The target is the divalent-cation tolerance protein CutA from a Spirochaetaceae bacterium, and the binder is an antibody Fv, with each chain numbered sequentially.

Target sequence: MTSQPAVAITTSDPQRAPELARSIVGAGLAACVQLIPQIRSFYIWEGAVQDDAETLLLIKTDMALRDRLIGHITTVHSYDVPELVFLNIDDGLPAYLDWITTVLDIAEA

Starting design, heavy-chain then light-chain: VH: DVQLQESGPSLVKPSQTLSLTCSVTGDSIEWKHWSWIRKFPGNRLEYMGYVFSKDFLFYNPSLKSRISITRDTSKNQYYLDLNSVTTEDTATYYCANIQLKYWGQGTLVTVSA VL: DIVLTQSPATLSVTPGNSVSLSCRASQSINSYLHWYQQKSHESPRLLIKFASKLESGIPSRFSGSGSGTDFTLSINSVETEDFGMYFCQQDKTELYTFGGGTKLEIK

Here is the predicted structure of the unmutated complex.
Amino acid sequence: MTSQPAVAITTSDPQRAPELARSIVGAGLAACVQLIPQIRSFYIWEGAVQDDAETLLLIKTDMALRDRLIGHITTVHSYDVPELVFLNIDDGLPAYLDWITTVLDIAEA
Amino acid sequence: DVQLQESGPSLVKPSQTLSLTCSVTGDSIEWKHWSWIRKFPGNRLEYMGYVFSKDFLFYNPSLKSRISITRDTSKNQYYLDLNSVTTEDTATYYCANIQLKYWGQGTLVTVSA
Amino acid sequence: DIVLTQSPATLSVTPGNSVSLSCRASQSINSYLHWYQQKSHESPRLLIKFASKLESGIPSRFSGSGSGTDFTLSINSVETEDFGMYFCQQDKTELYTFGGGTKLEIK
């Protein structure tokens, strides 16, 4: 198992976002989840531009947990196809990156 | 030290509801996910599901019409209800955390007329 | 469902010898494969997580390897306390599944 710290990005309706964040952390799938409230999402749906109020979740995780995180979010998310993307962390404060892998219990023995 | 202990009846009649309690000590059940697993005669293990909250849970699709997993944080307990049981539900039932690292000792439930 | 197939069903070994137990997944589960020991009248005990990471407190004679669909649990120099059932379990998806088990018994 090879460690690769990452930020997963998803969105949620504002009412569910805090509990979703707690669920992700409580399942051991993220070291930290940060919420950015009051975002506006613009996209085409059924031929019309939408403008939705949502909350953005920044999920500090590791790619070793990618499939578990995807499964968890798709199980509990209210949307049929939730936004969920992963960005590798190319570099950062070494102690912080080490903290992520330690909290997630995926560091090599 | 997290410890889990199953409790409930050892005998249930067909068509009734199987109800079990898991008591958790050494940690709060709030903000964590808690599982039920069963082991059939012949050593087949089946994951039944987990609960985090009323809105955040997962049930094995093969059971989802019959299963309910709930919790009571004030008692630090969570529960399994399995409706409309048959003799095929005879198994040893385990509670565990979501990582399946901490397990209860298991309780045998027999479904018999 | 992701099916895990364990082989052999029974493995007889003389204490002091080494053994390998196989688990094969019906589709790739990357490294989301965990190994458990269960002795009679006990609950399962986690040995190896993520295919190869030894759980704290587990003797170093246990090791795991593999990724994708083919996984191996190895026990170097089997001791008498090692006899019992061994299960693999996957959590790539929310519907965890288990292998049928391998019984390790004295030859």
């Amino acid at each position: 198992m090879t460690s690769q710290p990452a930020v997963a990005i998803t969105t949620s309706d504002p009412q569910r976002a805090p509990e979703l964040a707690r669920s992700i952390v409580g399942a051991g799938l993220a070291a930290c989840v940060q919420l950015i409230p009051q975002i506006r999402s613009f996209y085409i749906w059924e031929g019309a531009v939408q403008d939705d109020a949502e909350t953005l979740l920044l999920i500090k995780t590791d790619m070793a947990l990618r499939d578990r995180l995807i499964g968890h979010i798709t199980t509990v998310h209210s949307y049929d196809v939730p936004e969920l993307v992963f960005l590798n962390i190319d570099d950062g404060l070494p102690a912080y990156l080490d903290w992520i892998t330690t909290v997630l219990d995926i560091a090599e023995a | 030290d997290v410890q889990l202990q199953e409790s409930g009846p050892s005998l249930v009649k067909p068509s009734q509801t199987l109800s079990l309690t898991c008591s958790v000590t050494g940690d709060s059940i709030e903000w964590k996910h808690w599982s039920w697993i069963r082991k059939f005669p012949g050593n087949r293990l089946e994951y039944m599901g987990y609960v985090f909250s009323k809105d955040f849970l997962f049930y094995n699709p093969s059971l989802k019409s019959r299963i309910s997993i709930t919790r009571d944080t004030s008692k630090n307990q969570y529960y399994l209800d399995l409706n409309s049981v048959t003799t095929e539900d005879t198994a040893t039932y385990y509670c565990a955390n979501i990582q399946l690292k901490y397990w209860g000792q298991g309780t045998l439930v027999t479904v018999s007329a | 469902d992701i099916v895990l197939t364990q082989s052999p069903a029974t493995l007889s070994v003389t204490p002091g010898n080494s053994v390998s137990l196989s688990c094969r997944a019906s589709q790739s589960i990357n490294s989301y494969l965990h190994w458990y020991q269960q002795k009679s009248h006990e609950s399962p005990r986690l040995l190896i997580k993520f295919a190869s990471k030894l759980e704290s407190g587990i003797p170093s004679r246990f090791s795991g390897s593999g990724s994708g669909t083919d996984f191996t649990l190895s026990i170097n120099s089997v001791e008498t306390e090692d006899f019992g059932m061994y299960f693999c379990q996957q959590d790539k998806t929310e519907l965890y599944t288990f292998g049928g088990g391998t019984k390790l018994e004295i030859k």

The structures and the binding effects described here are plausible, but all of them were computed and none was measured.

## Heavy-chain Phe56Tyr

The first change was heavy-chain Phe56Tyr, in CDR-H2. In the starting design, which was the first running best, Phe56 lay against the target's Arg16, Glu19, Leu20, Ser23 and Val76. The Phe56Tyr variant was predicted to bind less tightly than the running best, so Phe56 stayed. The prediction settled on no dependable placement for the variant, so there were no new contacts to read. Tyrosine is phenylalanine plus a hydroxyl, and that added polarity may have suited a pocket lined partly by Leu20 and Val76 poorly.

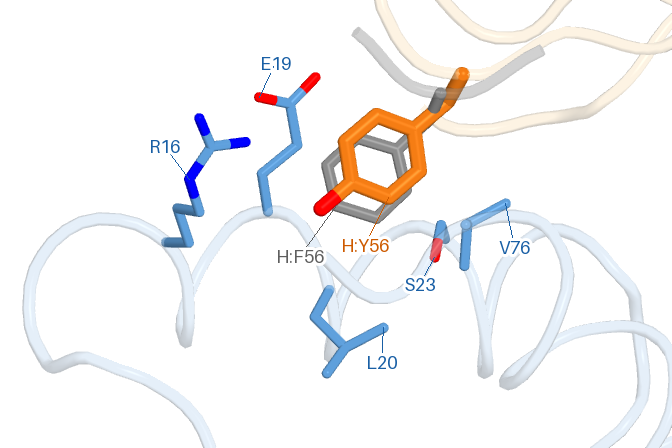
Heavy-chain Phe56Tyr, with the old side chain in gray, the new one in orange and the target's Arg16, Glu19, Leu20, Ser23 and Val76 in blue. The close-ups each come from a single predicted structure, whose polar contacts are dashed; a bond that most other predictions lack is treated as absent in the text.

## Heavy-chain Leu57Met

The next change was heavy-chain Leu57Met, one residue along in CDR-H2. Leu57 sat at the margin of the interface, with only glancing contact to the target's Thr75 and Val76. I'd call Leu57Met a clear loser for binding the target, as far as the prediction goes: it ranked far below the running best, and Leu57 was kept. Again no reliable placement emerged. Leucine and methionine are both hydrophobic and similar in size, and the contacts don't explain so large a drop.

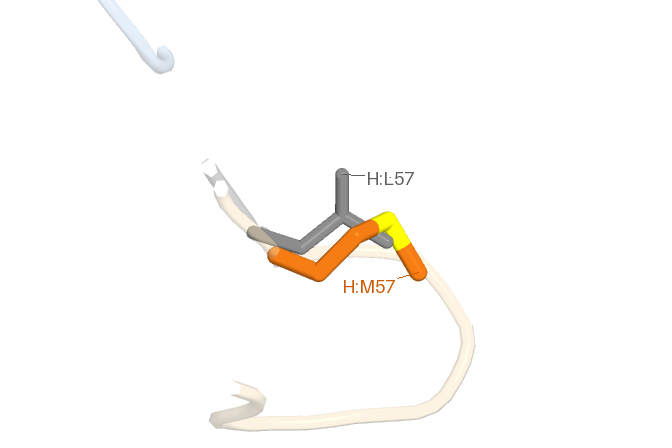
Heavy-chain Leu57Met, with no target residue close enough to be drawn.

## Light-chain Tyr32His

Attention moved to CDR-L1 with light-chain Tyr32His. Tyr32 was one of the busiest residues in the interface: its side chain hydrogen-bonded to the backbone of the target's Ala64, Arg66 and Asp67, and it packed against Ala64, Leu65, Asp67 and Arg68. Put simply, Tyr32His was predicted to make this binder stick to the target less tightly, and Tyr32 stayed in the running best. His32 kept a hydrogen bond to the backbone of Ala64 and some packing on Leu65, while light-chain Glu94 gained a hydrogen bond to His72. The likely reason is that the smaller histidine covered less of this stretch.

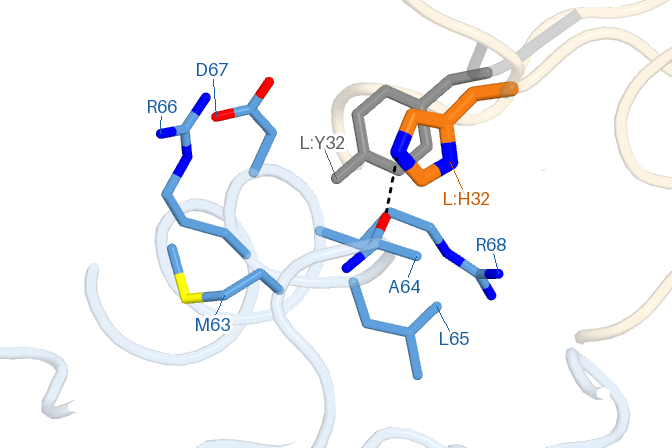
Light-chain Tyr32His beside the target's Met63, Ala64, Leu65, Arg66, Asp67 and Arg68.

## Light-chain Tyr32Ile

The same position was then changed to isoleucine, light-chain Tyr32Ile, replacing the same set of tyrosine contacts. The Tyr32Ile variant showed reduced predicted binding to the target, and the running best was unchanged. Ile32 made only slight contact with Ala64. Some contacts appeared elsewhere, including light-chain Lys49 and Phe50 against Asp105, but others went, among them the hydrogen bond from light-chain Asn30 to Asp67. Isoleucine has neither an aromatic ring nor a polar group in its side chain, so it probably could not replace tyrosine's mix of packing and hydrogen bonding.

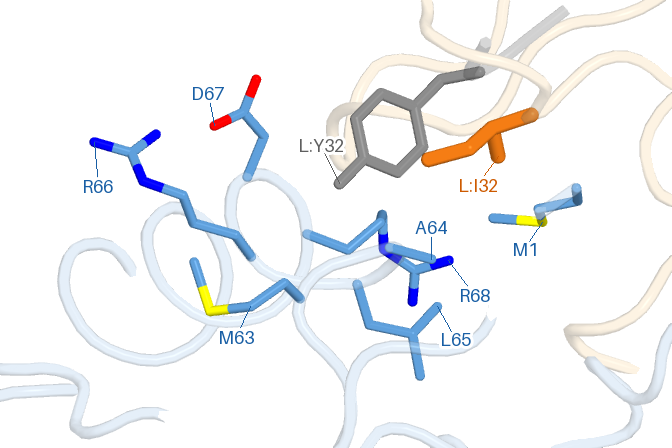
Light-chain Tyr32Ile beside the target's Met1, Met63, Ala64, Leu65, Arg66, Asp67 and Arg68.

## Light-chain Lys92Arg

In CDR-L3, the change was light-chain Lys92Arg. Lys92 packed on the target's Asp67 and formed a salt bridge with it. Introduced into this binder, Lys92Arg was predicted to be an improvement for binding, and it was carried forward into a new running best. Arg92 made the same two kinds of contact with Asp67. Keeping the positive charge opposite an acidic residue makes sense of why the change was tolerated, but the contacts don't show why arginine ranked higher. The only other shift, light-chain Glu55 coming near the like-charged Asp105, would not be expected to help.

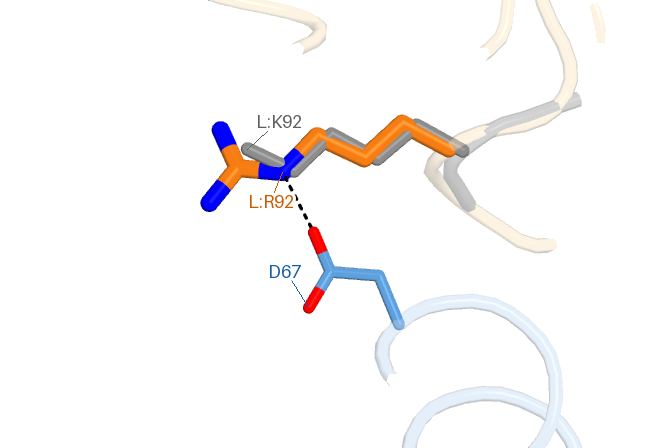
Light-chain Lys92Arg facing the target's Asp67.

## Heavy-chain Phe52Leu

Back in CDR-H2, the change was heavy-chain Phe52Leu. Phe52 packed on the target's Arg22 and Ser23. This variant was likely a looser binder than the running best, by prediction, and Phe52 was kept. Leu52 still packed on Ser23 but no longer on Arg22. Leucine is smaller and not aromatic, so it may simply have offered too little surface to cover both residues.

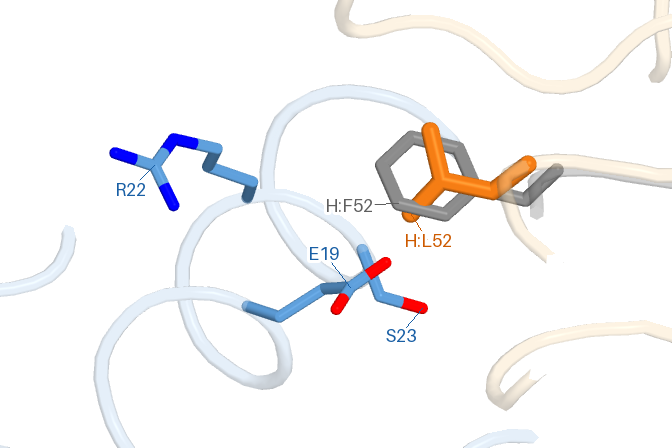
Heavy-chain Phe52Leu beside the target's Glu19, Arg22 and Ser23.

## Light-chain Tyr32Phe

Light-chain Tyr32Phe asked a sharper question at a familiar position, because it keeps the ring and removes only the hydroxyl. Tyr32 still hydrogen-bonded to the backbone of Ala64, Arg66 and Asp67 and packed on Ala64, Asp67 and Arg68. I'd call Tyr32Phe a loser for binding the target, on the prediction, and Tyr32 stayed. Phe32 packed on Met1, Ala64 and Leu65 but made none of those hydrogen bonds. Contacts also shifted elsewhere, with the hydrogen bonds from heavy-chain Gln99 and light-chain Asn30 both lost. The missing hydroxyl is the likely root of the trouble: a ring alone did not appear to be enough here.

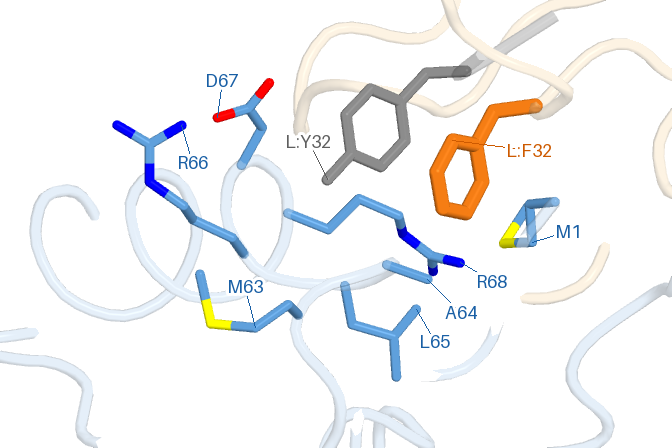
Light-chain Tyr32Phe beside the target's Met1, Met63, Ala64, Leu65, Arg66, Asp67 and Arg68.

## Heavy-chain His33Tyr

The change in CDR-H1 was heavy-chain His33Tyr. His33 hydrogen-bonded to the target's Ser23 and packed on Ser23, Ala27 and His72. Put simply, His33Tyr was predicted to make this binder stick to the target much less tightly, and His33 was retained. No trustworthy placement came out, so no new contacts can be described. Tyrosine is bulkier than histidine, and crowding is one possible explanation.

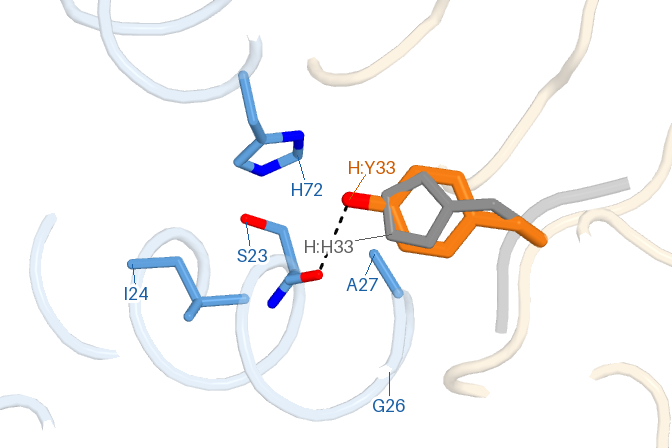
Heavy-chain His33Tyr beside the target's Ser23, Ile24, Gly26, Ala27 and His72.

## Light-chain Lys49Tyr

Light-chain Lys49Tyr altered a framework residue. Lys49 formed a salt bridge with the target's Asp105. The Lys49Tyr variant showed reduced predicted binding to the target, and Lys49 stayed. Tyr49 packed on Asp105 and hydrogen-bonded to it, so contact was not lost, but the positive charge was. That loss probably mattered beside an acidic residue, though contacts also disappeared elsewhere, including heavy-chain Ile98 on Ala27 and light-chain Phe50 on Leu65.

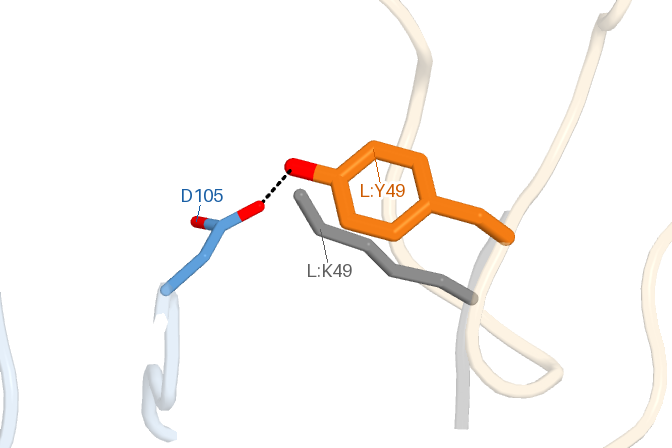
Light-chain Lys49Tyr beside the target's Asp105.

## Light-chain Glu94Tyr

In CDR-L3, the change was light-chain Glu94Tyr. In the running best, Glu94 packed on the target's Gly71, His72 and Thr75. Introduced into this binder, Glu94Tyr was a predicted improvement for binding, and it joined Lys92Arg in the running best. Tyr94 packed on His72 and Thr75 and hydrogen-bonded to His72, while heavy-chain His33 gave up its hydrogen bond to Ser23 and its packing on His72. An aromatic ring with a polar group plausibly suited the His72 surface better than a short acidic chain did.

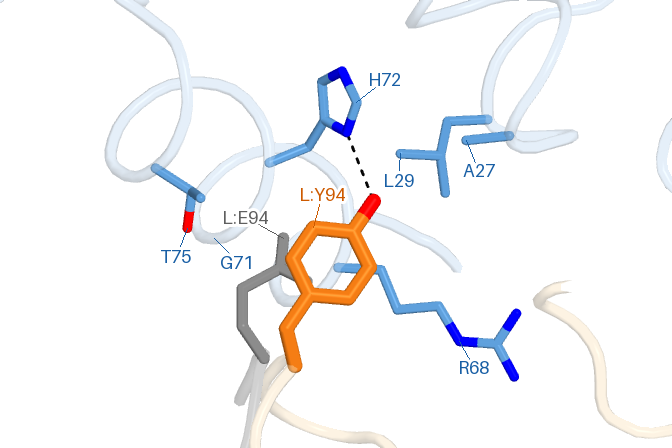
Light-chain Glu94Tyr beside the target's Ala27, Leu29, Arg68, Gly71, His72 and Thr75.

## Light-chain Tyr94Leu

The new residue was itself replaced, in light-chain Tyr94Leu. Tyr94 held the His72 hydrogen bond and the packing on His72 and Thr75 just described. This variant was likely a far looser binder than the running best, according to the prediction, so Tyr94 stayed. Leu94 packed only on Thr75, although heavy-chain His33 regained its packing on His72. Leucine can neither hydrogen-bond through its side chain nor offer a ring, which probably left His72 poorly served.

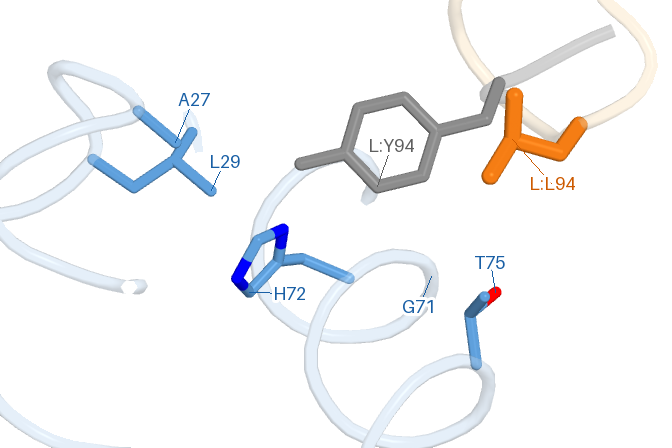
Light-chain Tyr94Leu beside the target's Ala27, Leu29, Gly71, His72 and Thr75.

## Heavy-chain Phe52Gln

Position 52 came up again as heavy-chain Phe52Gln, replacing the aromatic side chain that packed on Arg22 and Ser23. I'd call Phe52Gln a heavy loser for binding the target, in prediction, and Phe52 was kept. Gln52 held no lasting contact with the target. Nearby, heavy-chain Ser53 lost its hydrogen bond to Glu19 and heavy-chain Phe56 its packing on Arg16. A polar, non-aromatic side chain was probably a poor stand-in for a packing residue.

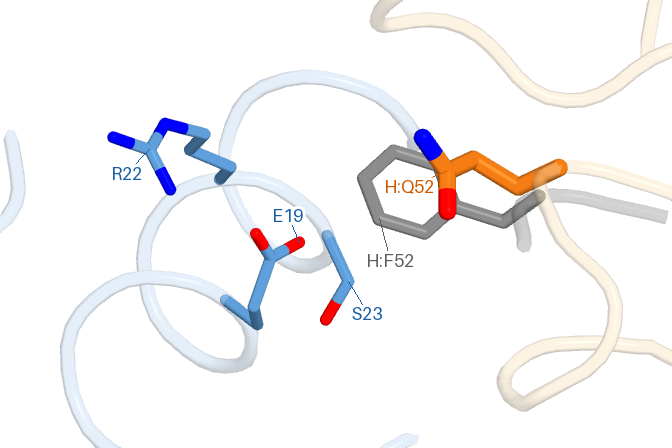
Heavy-chain Phe52Gln beside the target's Glu19, Arg22 and Ser23.

## Heavy-chain Leu57Glu

Heavy-chain Leu57Glu put a negative charge where Leu57 only grazed Thr75. Put simply, Leu57Glu was predicted to make this binder stick to the target about as well as before, and the running best kept Leu57. Glu57 also only grazed Thr75, while heavy-chain Phe52 picked up packing on Glu19. With so little contact before or after, a small effect is unsurprising, though it leaves the steep drop with methionine here still unexplained.

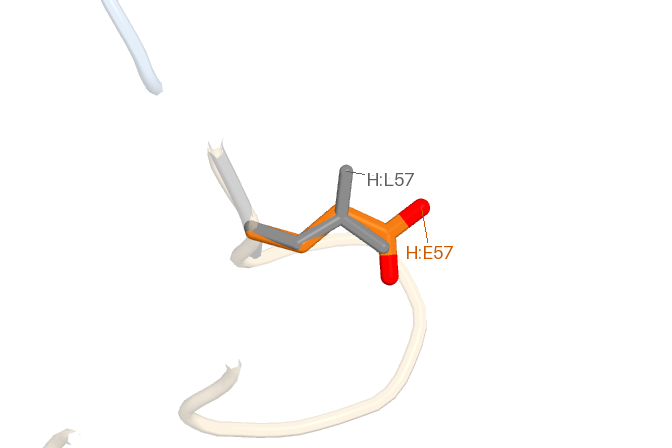
Heavy-chain Leu57Glu, with no target residue close enough to be drawn.

## Light-chain Asp91Glu

Light-chain Asp91Glu kept the charge in CDR-L3 but lengthened the side chain. Asp91 packed on the target's Arg68 and formed a salt bridge with it. The Asp91Glu variant showed reduced predicted binding to the target, and Asp91 stayed. Glu91 still packed on Arg68, and its backbone hydrogen-bonded there, but the salt bridge was gone. The longer side chain probably placed its charge less well.

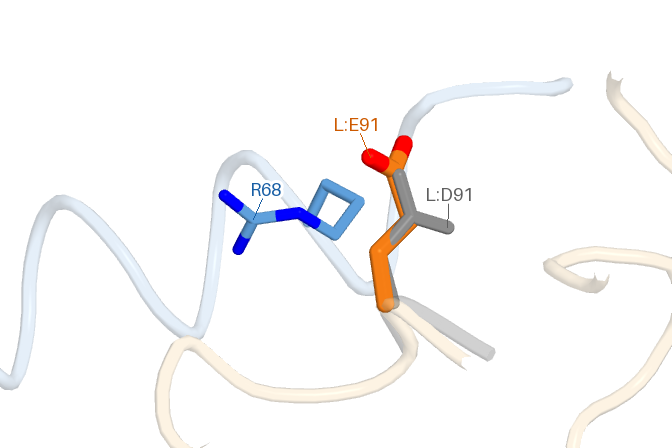
Light-chain Asp91Glu beside the target's Arg68.

## Heavy-chain Ile98Leu

In CDR-H3, the change was heavy-chain Ile98Leu. Ile98 packed on the target's Ala27. Introduced into this binder, Ile98Leu was a predicted improvement for binding, and it was carried forward with Lys92Arg and Glu94Tyr. Leu98 packed on Ala27 just as isoleucine had. The two side chains are equal in size and both hydrophobic, so the contacts don't account for the gain.

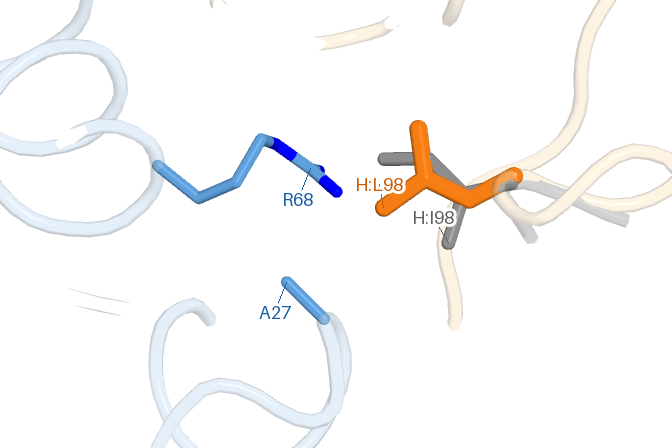
Heavy-chain Ile98Leu beside the target's Ala27 and Arg68.

## Heavy-chain Phe52Leu, in the newer background

Heavy-chain Phe52Leu was then tried once more, now alongside the three accepted changes. Phe52 again packed on Arg22 and Ser23. This variant was likely a far looser binder than the running best, by prediction, and Phe52 stayed. As before, Leu52 kept Ser23 and lost Arg22. The smaller, non-aromatic side chain remains the likely reason, but the contacts don't show why the penalty was larger this time.

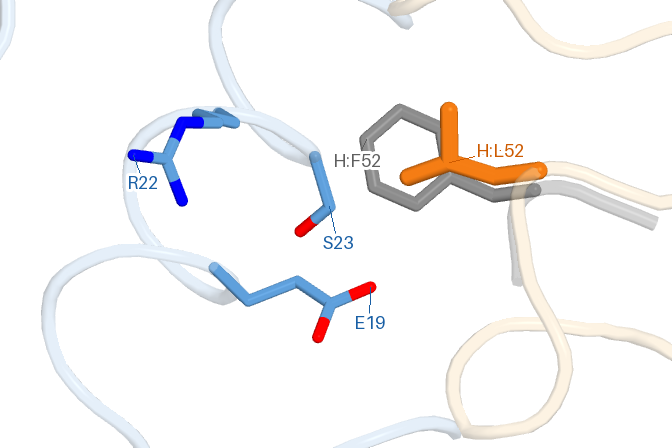
Heavy-chain Phe52Leu beside the target's Glu19, Arg22 and Ser23, in the later background.

## What this target wants from a binder

The overall best design carried light-chain Lys92Arg and Glu94Tyr with heavy-chain Ile98Leu, and was predicted to bind far better than the start.

Final design, heavy-chain then light-chain: VH: DVQLQESGPSLVKPSQTLSLTCSVTGDSIEWKHWSWIRKFPGNRLEYMGYVFSKDFLFYNPSLKSRISITRDTSKNQYYLDLNSVTTEDTATYYCANLQLKYWGQGTLVTVSA VL: DIVLTQSPATLSVTPGNSVSLSCRASQSINSYLHWYQQKSHESPRLLIKFASKLESGIPSRFSGSGSGTDFTLSINSVETEDFGMYFCQQDRTYLYTFGGGTKLEIK

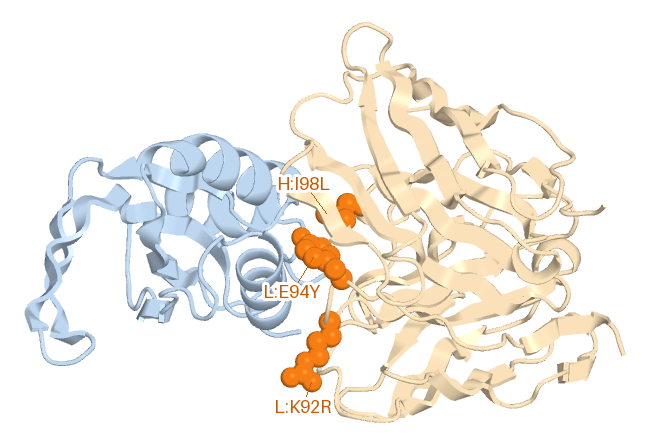
The whole final complex, with the target in pale blue, the binder in pale orange and the side chains that differ from the start as orange spheres.

The predictions favor a tyrosine at light-chain 32, where the target's 64–68 stretch seems to want both a ring and a hydroxyl: histidine, isoleucine and phenylalanine all ranked lower. They favor positive charge facing the target's acidic residues, with arginine at light-chain 92 for Asp67 and lysine at 49 for Asp105. Opposite Arg68, they favor the shorter acid, aspartate, at light-chain 91. Beside His72 and Thr75, tyrosine at light-chain 94 was favored over both glutamate and leucine.

On the heavy chain, the predictions favor phenylalanine at 52, against Arg22 and Ser23, and at 56, where even an added hydroxyl ranked worse. Histidine at 33 was preferred to tyrosine, and leucine at 98 to isoleucine, for reasons the contacts leave open. Position 57 tolerated glutamate but not methionine, so it offers no simple rule.

What to avoid, then, is shrinking or removing the aromatic side chains at these packing positions, and giving up a charge that faces its opposite. Other contacts, such as light-chain Lys53 with Asp105, were never varied, so their importance remains untested.